Antibody substitutions against a DUF2635 domain-containing protein

Target, a DUF2635 domain-containing protein from Alphaproteobacteria: MTNFFLKPALGADGAPVLVRDPETHVPLSALGEWKQAVPYWMRRLRDGDVIDATPVADAVDRPRKRRPEPTAD

Starting antibody Fv: VH: QVQLQQSGPGLVKPSGTLSLTCAVSGASVIVNRSLSWVRQSPGRGLEWIGGIIGRIMTEYSPSLKSRVTMSVDQPKNQFSLHLTSVTAADTAVYYCARKVEYVTYWGQGTLVTVSS VL: DIQLTQSPSSLSVSVGDRVTITCRASQAIRKQLAWYQQKPGKAPKLLLYAASNLQSGVPSRFSGSGSGTDFTLTISSLQPEDFATYYCQHSAFRWFFGGGTKVEIK

Modelled complex:
């Protein structure tokens, strides 16, 4: 599974668009997060709600693992 | 640091197929998600032909989608354009382009002339 | 599809002039608009992204403003190297370009 480093796009007021992760319900960090290329994130990218900020040098640190992100517990 | 080097014939006969290739260096063609072809004809502005995100998403301009295909060759790290049934209206400078966040990197451009 | 309408299509100006170019989107695009400069025989060069953010290496005489549907590129004091054609662009997954504004010497 391909991963993307996604940031929220800028809203009309210049603040990051509120985009929540569908599993954790936490807003996507303005600094960006690694996400899997599943239909939800691909749709948000297509709609321009998030931007692909994947680093140029090779950014696939999580090559397709659907293992849950480590919890803060 | 990412460089885009275009190649392909500059002359195509009417009804033929326009084929161009963009070699990507400095980054993987699969990892570099938003790869596009753009053309610019004399007297017209820039026109997006289509784009690809790795092997996951491909979209073409509605006006061209019946005649256009794009493909990725991961071993060669190349991104290609094929436009079929060309006419003189397809004469243009063709650019491959790569977008990361808000920054676009452009190939050098290839003038393709459709002439008998 | 989104249409971007640039105004004017051309300008005849002198060095030192303040230049204002507008771009209107057919639907709201928040701040997802970029400005490019293109000289003959060259690929477009990014000037501004996200409506108002200056790209690295671009002189500060270039500035951008706008949100939603109406956007403006301003050159505060035109320099000889600024005679070129300017394009606005919206991109999410699909890319849309304005028709261009040619800035030429008076």
């Amino acid at each position: 599974m391909t991963n993307f480093f996604l940031k929220p796009a800028l809203g009309a007021d210049g603040a990051p668009v509120l985009v929540r992760d569908p599993e954790t319900h936490v807003p996507l960090s303005a600094l960006g997060e690694w996400k899997q290329a599943v239909p939800y994130w691909m749709r948000r990218l297509r709609d321009g709600d998030v931007i692909d900020a994947t680093p140029v040098a090779d950014a696939v640190d999580r090559p397709r693992k659907r293992r849950p992100e480590p919890t803060a517990d | 640091q990412v460089q885009l080097q275009q190649s392909g014939p500059g002359l195509v006969k009417p009804s033929g197929t326009l084929s161009l290739t963009c070699a990507v260096s400095g980054a993987s063609v699969i990892v570099n998600r938003s790869l596009s072809w753009v053309r610019q004809s004399p007297g017209r502005g820039l026109e997006w032909i289509g784009g690809i995100i790795g092997r996951i998403m491909t979209e073409y301009s509605p006006s061209l989608k019946s005649r256009v295909t794009m493909s990725v060759d991961q071993p060669k790290n190349q991104f290609s354009l094929h436009l079929t049934s060309v006419t003189a209206a397809d004469t243009a400078v063709y650019y491959c382009a790569r977008k990361v966040e808000y920054v676009t990197y452009w190939g050098q451009g290839t003038l393709v002339t459709v002439s008998s | 599809d989104i249409q971007l309408t640039q105004s004017p299509s051309s300008l005849s100006v002198s060095v030192g002039d303040r230049v204002t170019i507008t771009c209107r989107a057919s639907q709201a695009i928040r701040k997802q608009l970029a400005w490019y400069q293109q000289k003959p025989g060259k690929a477009p060069k990014l000037l501004l992204y996200a409506a108002s953010n200056l790209q690295s290496g671009v002189p500060s005489r270039f500035s951008g403003s706008g949100s939603g549907t109406d956007f403006t590129l301003t050159i505060s004091s035109l320099q000889p190297e600024d005679f070129a054609t300017y394009y606005c662009q919206h991109s999410a997954f699909r890319w849309f370009f304005g028709g261009g504004t040619k800035v030429e010497i008076k």

The starting VH lies against the target's Phe4, Lys7, helical residues Met42, Leu45 and Arg46, and the stretch from Ile51 to Val56. VL meets the loop around Gly11, along with Arg46, Gly48 and Asp49. Antibody residues are always marked VH or VL and numbered sequentially along each chain; unmarked residues are the target's. All structures and binding changes here come from computational prediction, with nothing measured. Each mutant is made from, and compared with, the best design so far, called the baseline.

1. What does VH Val31Ile do, where valine only grazes Thr54, Pro55 and Ala59? Result: It is predicted to be tolerated, and the baseline stays. Isoleucine reaches Ala59 and Asp61, apparently too peripheral a contact to matter.

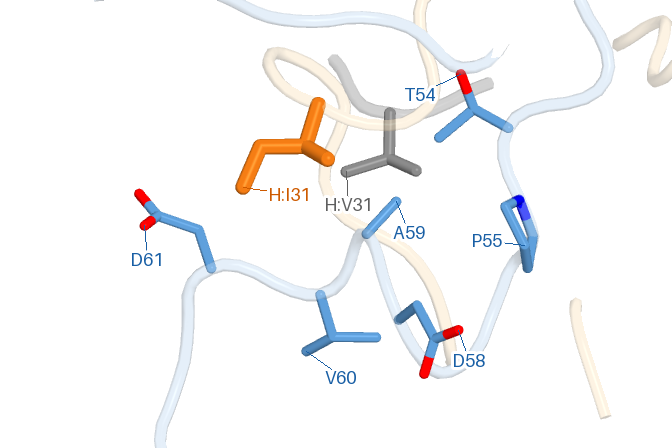
VH Val31Ile near Thr54, Ala59 and Asp61, with the old side chain gray, the new one orange and target residues blue. These views use one predicted model apiece and draw its polar contacts as dashes; the text follows the consensus of the predictions, so the two can differ.

2. VL Gln32 rests on Gly48 and hydrogen-bonds to its backbone. How does VL Gln32Phe fare? Result: The mutant ranks far lower, with no reliable binding pose. Phenylalanine cannot make that hydrogen bond, and its ring may crowd the site.

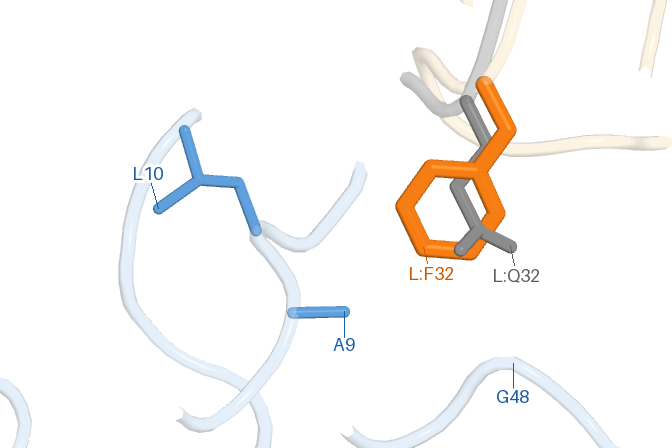
VL Gln32Phe with Ala9, Leu10 and Gly48.

3. What follows from VH Arg33Tyr, VH Tyr102Thr and VL Phe93Met together? The original residues touch Asp52 and Thr54, Ile51, and Arg46, respectively. Result: The set is predicted to be severely damaging. The complex cannot be modelled with confidence, and no single substitution can be blamed.

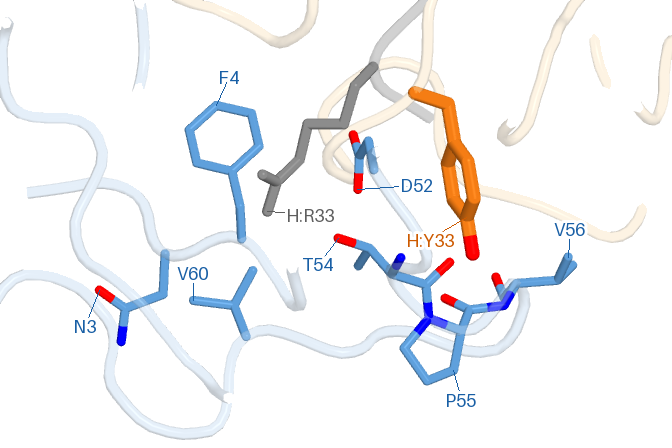
VH Arg33Tyr, overlaid on the baseline pose, near Asp52, Thr54 and Val56.

4. VH Ile53 contacts Phe4 and Leu45, and VH Tyr102 contacts Ile51. VH Glu101 forms a salt bridge with Lys7, touches Ile51 and Ala53, and bonds backbone to backbone with Asp52. How do VH Ile53Phe, Glu101Ser and Tyr102Arg compare? Result: They rank far lower, and the pose is uncertain. Removing an acid and adding a base near Lys7 may contribute.

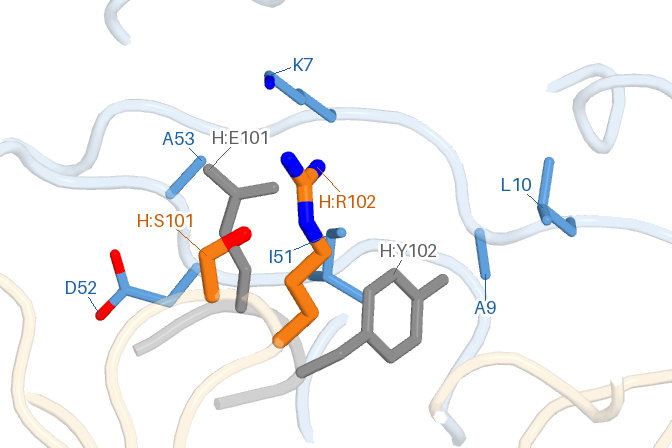
VH Glu101Ser and Tyr102Arg, overlaid on the baseline pose, near Lys7, Ile51 and Asp52.

5. What about VL Arg30Glu with VL Phe93Ala? The arginine touches Gly11 and Val17, bonds to the Gly48 backbone and pairs with Asp49; the phenylalanine lies against Arg46. Result: The pair is predicted to be damaging, and no dependable pose emerges. Repulsion from Asp49 and loss of the aromatic ring are both plausible causes.

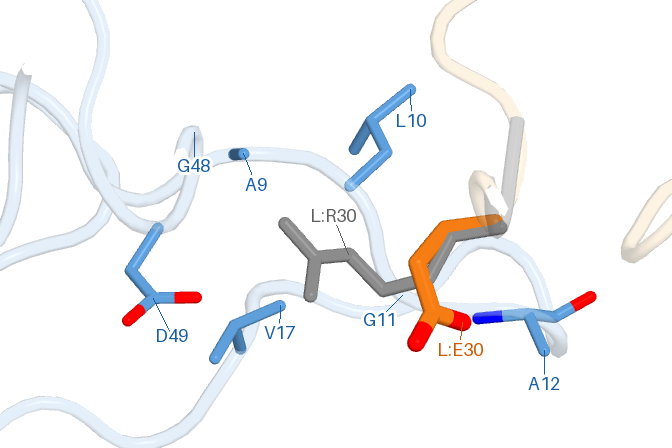
VL Arg30Glu, overlaid on the baseline pose, near Gly48 and Asp49.

6. VH Val100, in CDR-H3, sits against Val56. What is the effect of VH Val100Ile? Result: The ranking is essentially unchanged, so the baseline stays. Isoleucine only brushes Asp52, and VH Glu101 loses touch with Ile51, suggesting that neither this contact nor the one with Val56 is critical.

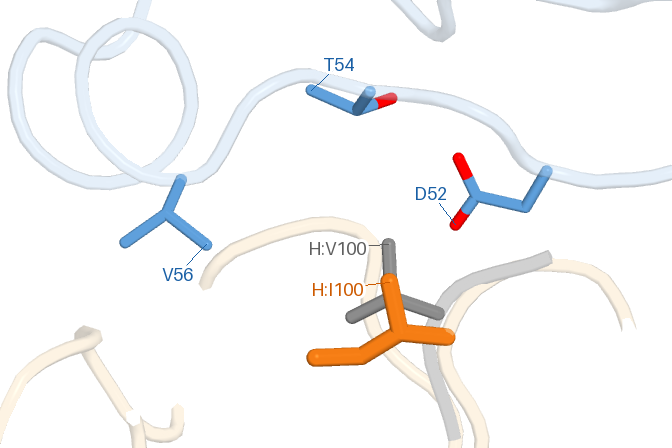
VH Val100Ile with Asp52, Thr54 and Val56.

7. How do VH Ile53Leu and VL Lys31Arg fare, where isoleucine meets Phe4 and Leu45 and lysine meets Gly14? Result: This mutant ranks higher and becomes the baseline. Leucine keeps the same hydrophobic partners, while arginine lies along Gly11 and Ala12. VH Ile56 gains Ala37, though VH Arg33 leaves Thr54 and VL Ser67 loses its bond to Ala12. Either substitution could be improving the fit.

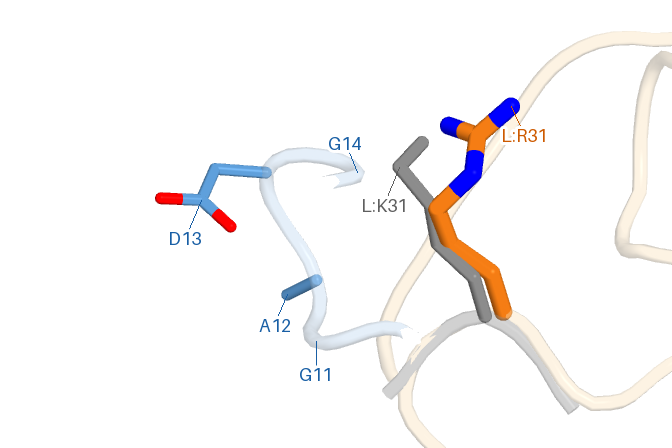
VL Lys31Arg beside the loop from Gly11 to Gly14.

8. VH Glu101 pairs with Lys7 and touches Ile51 and Ala53, and VL Arg31 covers Gly11 and Ala12. What happens with VH Glu101Phe and VL Arg31Gly? Result: The combination ranks lower. Phenylalanine keeps the packing without the salt bridge, and glycine scarcely reaches the loop. The pose shifts, bringing VL Arg30 near the like-charged Arg44. Both losses may count.

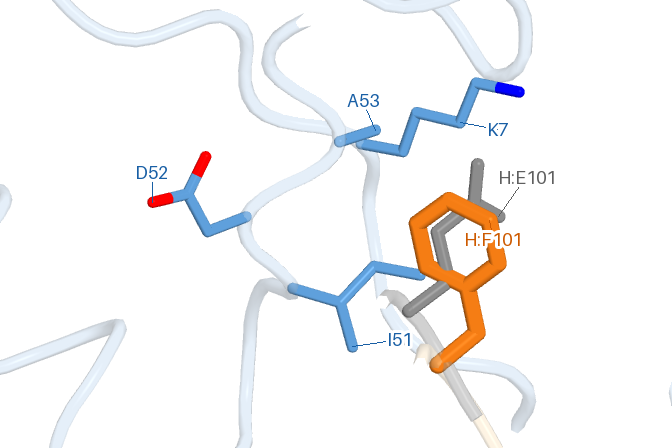
VH Glu101Phe with Lys7, Ile51 and Ala53.

9. What does VL Arg31Tyr do at the same contact with Gly11 and Ala12? Result: It is predicted to be damaging. Tyrosine keeps both partners and adds Leu10, but the pose moves and VL Arg30 loses its bond to Gly48. Despite new VH bonds to Asn3 and Thr54, a rigid ring seems to fit less well than flexible arginine.

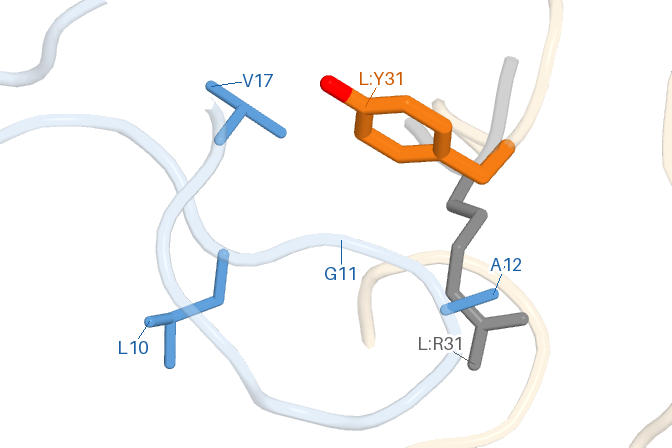
VL Arg31Tyr near Leu10, Gly11 and Ala12, with the old binder overlaid on the new pose.

10. How do VH Glu101Pro and VL Arg31Ile compare, replacing the partner of Lys7 and the residue against Gly11 and Ala12? Result: The mutant ranks much lower. Proline makes only faint contacts and no salt bridge, isoleucine touches Leu10 and Ala12, and VL Arg94 comes close to the like-charged Arg46. Poorer charge matching is a likely contributor.

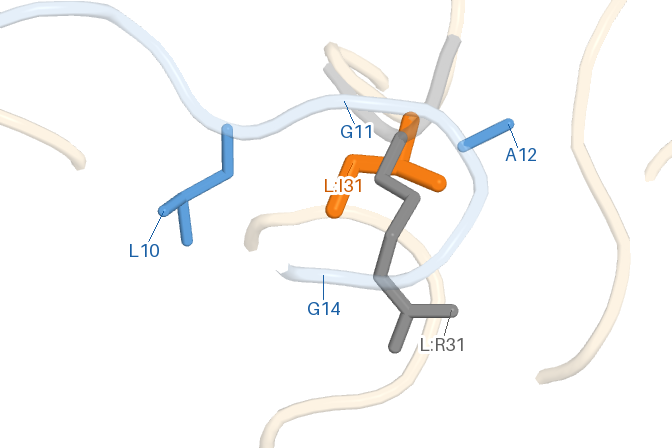
VL Arg31Ile with Leu10, Gly11 and Ala12.

11. VL Gln32 still bonds to the Gly48 backbone. What is the effect of VL Gln32Tyr? Result: The prediction is that it is damaging. Tyrosine lies against Ile51 but gives up Gly48. Together with the phenylalanine mutant, this suggests that a ring is a poor exchange for that hydrogen bond.

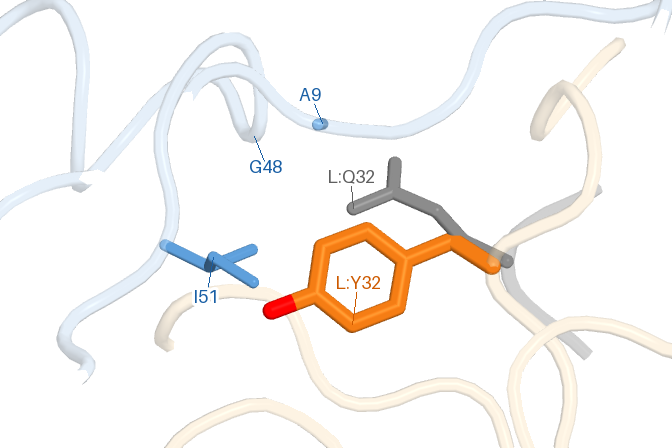
VL Gln32Tyr with Ala9, Gly48 and Ile51.

12. What follows from VH Ile56Trp, VH Glu101Arg and VL Phe93Leu? The isoleucine nestles among Thr2, Phe4, Ala37 and Met42, the glutamate pairs with Lys7, and the phenylalanine skims Leu45 and Arg46. Result: The trio ranks far lower and cannot be placed reliably. Tryptophan may be too bulky, and arginine may repel Lys7, but neither effect is isolated.

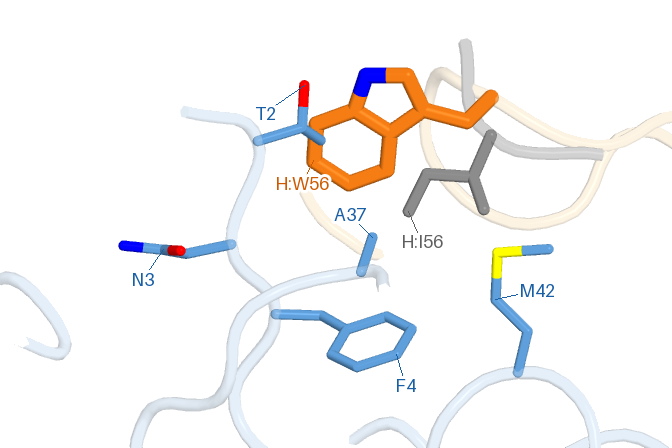
VH Ile56Trp, overlaid on the baseline pose, near Phe4, Ala37 and Met42.

13. VL Arg30 touches Gly11 and Val17, bonds to the Gly48 backbone and forms a salt bridge with Asp49. How does VL Arg30Thr fare? Result: It is predicted to be advantageous and gives the new baseline. Threonine drops the salt bridge, keeps the Gly48 bond and touches Ala9. VL Arg31 moves from Gly11 and Ala12 to Leu10, bonding backbone to backbone, and VL Gln32 reaches Ile51. The smaller residue probably lets CDR-L1 settle closer.

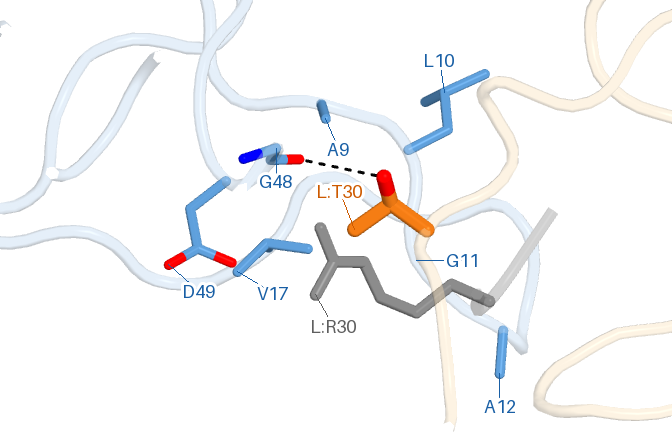
VL Arg30Thr with Ala9, Gly48 and Asp49.

14. What about VH Val31Ser, VL Ala92Pro and VL Arg94Lys? The valine grazes Pro55 and Val56, the alanine skims Leu45 through Gly48, and the arginine has no stable contact. Result: The mutant ranks higher, and all three substitutions carry forward. Serine rests on Val56, while contacts at the VL positions are unchanged. Proline might stiffen CDR-L3, but the contacts do not clearly explain the gain.

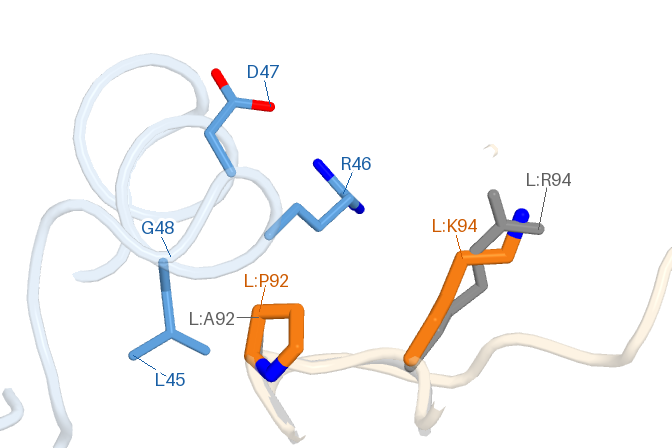
VL Ala92Pro and Arg94Lys with Leu45, Arg46, Asp47 and Gly48.

15. VH Tyr102 now bonds to the Leu10 backbone as well as touching Ile51. What does VH Tyr102Met do? Result: It is predicted to be strongly damaging. Methionine keeps Ile51 but loses the hydrogen bond. The VH Glu101 salt bridge also goes, as do the contacts of VH Met57 and VL Phe93 with Leu45, so tyrosine probably steadies the wider interface.

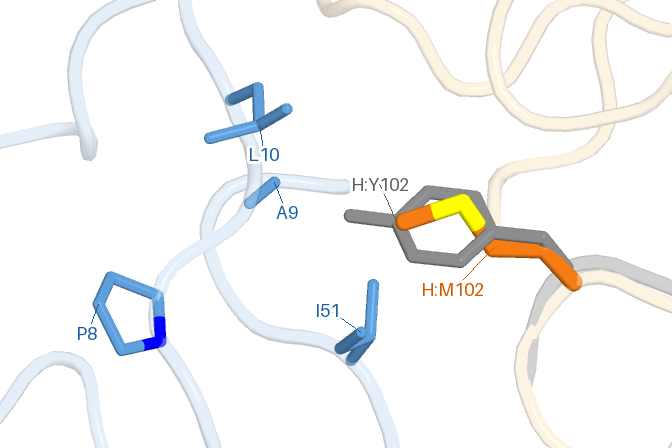
VH Tyr102Met with Leu10 and Ile51.

16. VL Thr30 touches Ala9 and bonds to Gly48. How does the reversion VL Thr30Arg compare? Result: It ranks far lower. The Asp49 salt bridge returns, but VL Arg31 loses its backbone bond and packing with Leu10, and VL Gln32 leaves Ile51. These neighboring contacts appear to be worth more than the charge pair.

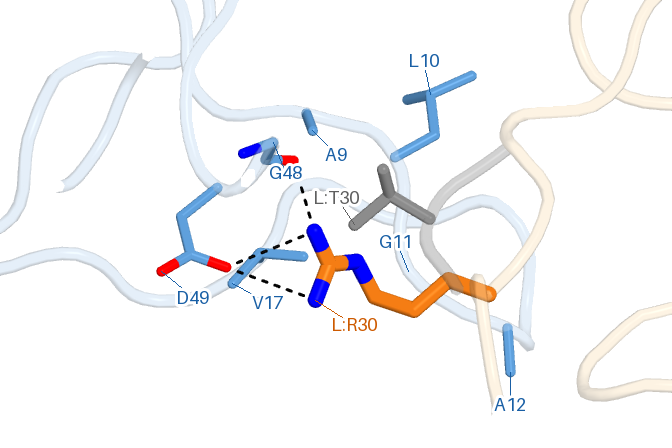
VL Thr30Arg with Leu10, Gly48 and Asp49.

17. What happens with VH Val100Tyr, VL Thr30Arg and VL Gln32Asn? The valine now has no lasting contact, threonine meets Ala9 and Gly48, and glutamine meets Gly48 and Ile51. Result: The set ranks lower. Tyrosine touches Ala53 and bonds to its backbone, and arginine regains Asp49. However, asparagine seems too short to keep its partners, and VL Arg31 again loses Leu10, which probably outweighs the gains.

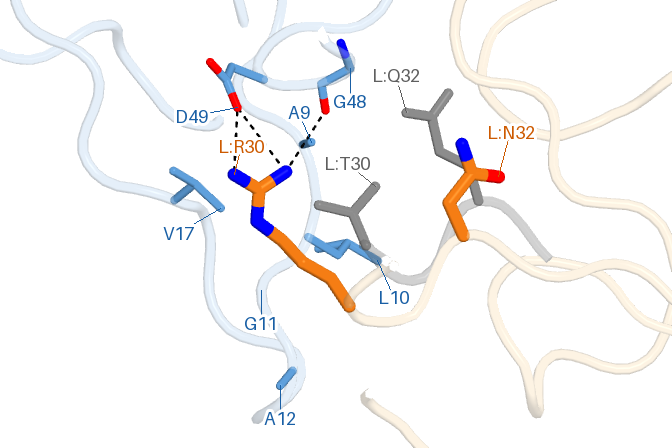
VL Thr30Arg and Gln32Asn near Ala9, Gly48 and Asp49, with the old binder overlaid on the new pose.

18. How do VH Arg55Leu, VL Thr30Arg and VL Pro92Ala fare? The arginine makes no persistent contact, threonine meets Ala9 and Gly48, and proline skims Leu45 through Gly48. Result: They are predicted to be heavily damaging. Leucine and alanine add no contacts, and the restored arginine pairs with Asp49 while VL Arg31 loses Leu10. That reversion alone could explain the drop, judging by mutant 16.

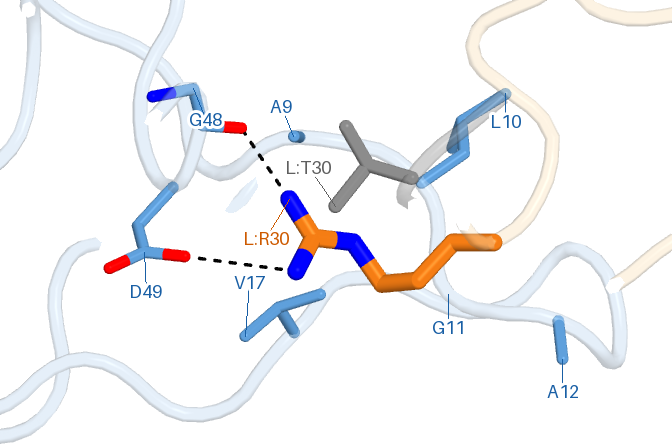
VL Thr30Arg with Ala9, Leu10, Gly48 and Asp49.

The best design is mutant 14, which ranks far higher than the start and has a confidently predicted interface. It carries VH Val31Ser and Ile53Leu, and VL Arg30Thr, Lys31Arg, Ala92Pro and Arg94Lys.

Final sequence: VH: QVQLQQSGPGLVKPSGTLSLTCAVSGASVISNRSLSWVRQSPGRGLEWIGGILGRIMTEYSPSLKSRVTMSVDQPKNQFSLHLTSVTAADTAVYYCARKVEYVTYWGQGTLVTVSS VL: DIQLTQSPSSLSVSVGDRVTITCRASQAITRQLAWYQQKPGKAPKLLLYAASNLQSGVPSRFSGSGSGTDFTLTISSLQPEDFATYYCQHSPFKWFFGGGTKVEIK

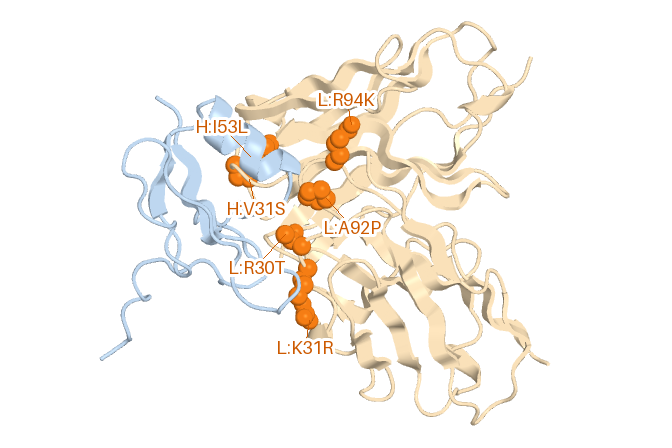
The final complex, with the target pale blue, the binder pale orange and side chains that differ from the start as orange spheres.

For this target, the predictions favor hydrogen bonds to exposed backbone at Leu10 and Gly48. The clearest preferences are a small polar threonine at VL 30, glutamine at VL 32 and tyrosine at VH 102, with flexible arginine preferred to tyrosine at VL 31. The favored design also keeps VH Glu101 opposite Lys7, VH Glu59 opposite Arg46 and VH Arg33 along the backbone of Asp52 and Thr54. VH Leu53, Ile56 and Met57 and VL Phe93 cover the patch around Phe4, Met42 and Leu45. These charged and hydrophobic positions were changed only in combinations or not at all, so their individual needs are less certain.

The predictions disfavor rings at VL 31 or 32, and every mutant that removes the VH 101 acid ranks lower. They also argue against arginine at VL 30, whose salt bridge with Asp49 appears to cost a closer fit against Leu10.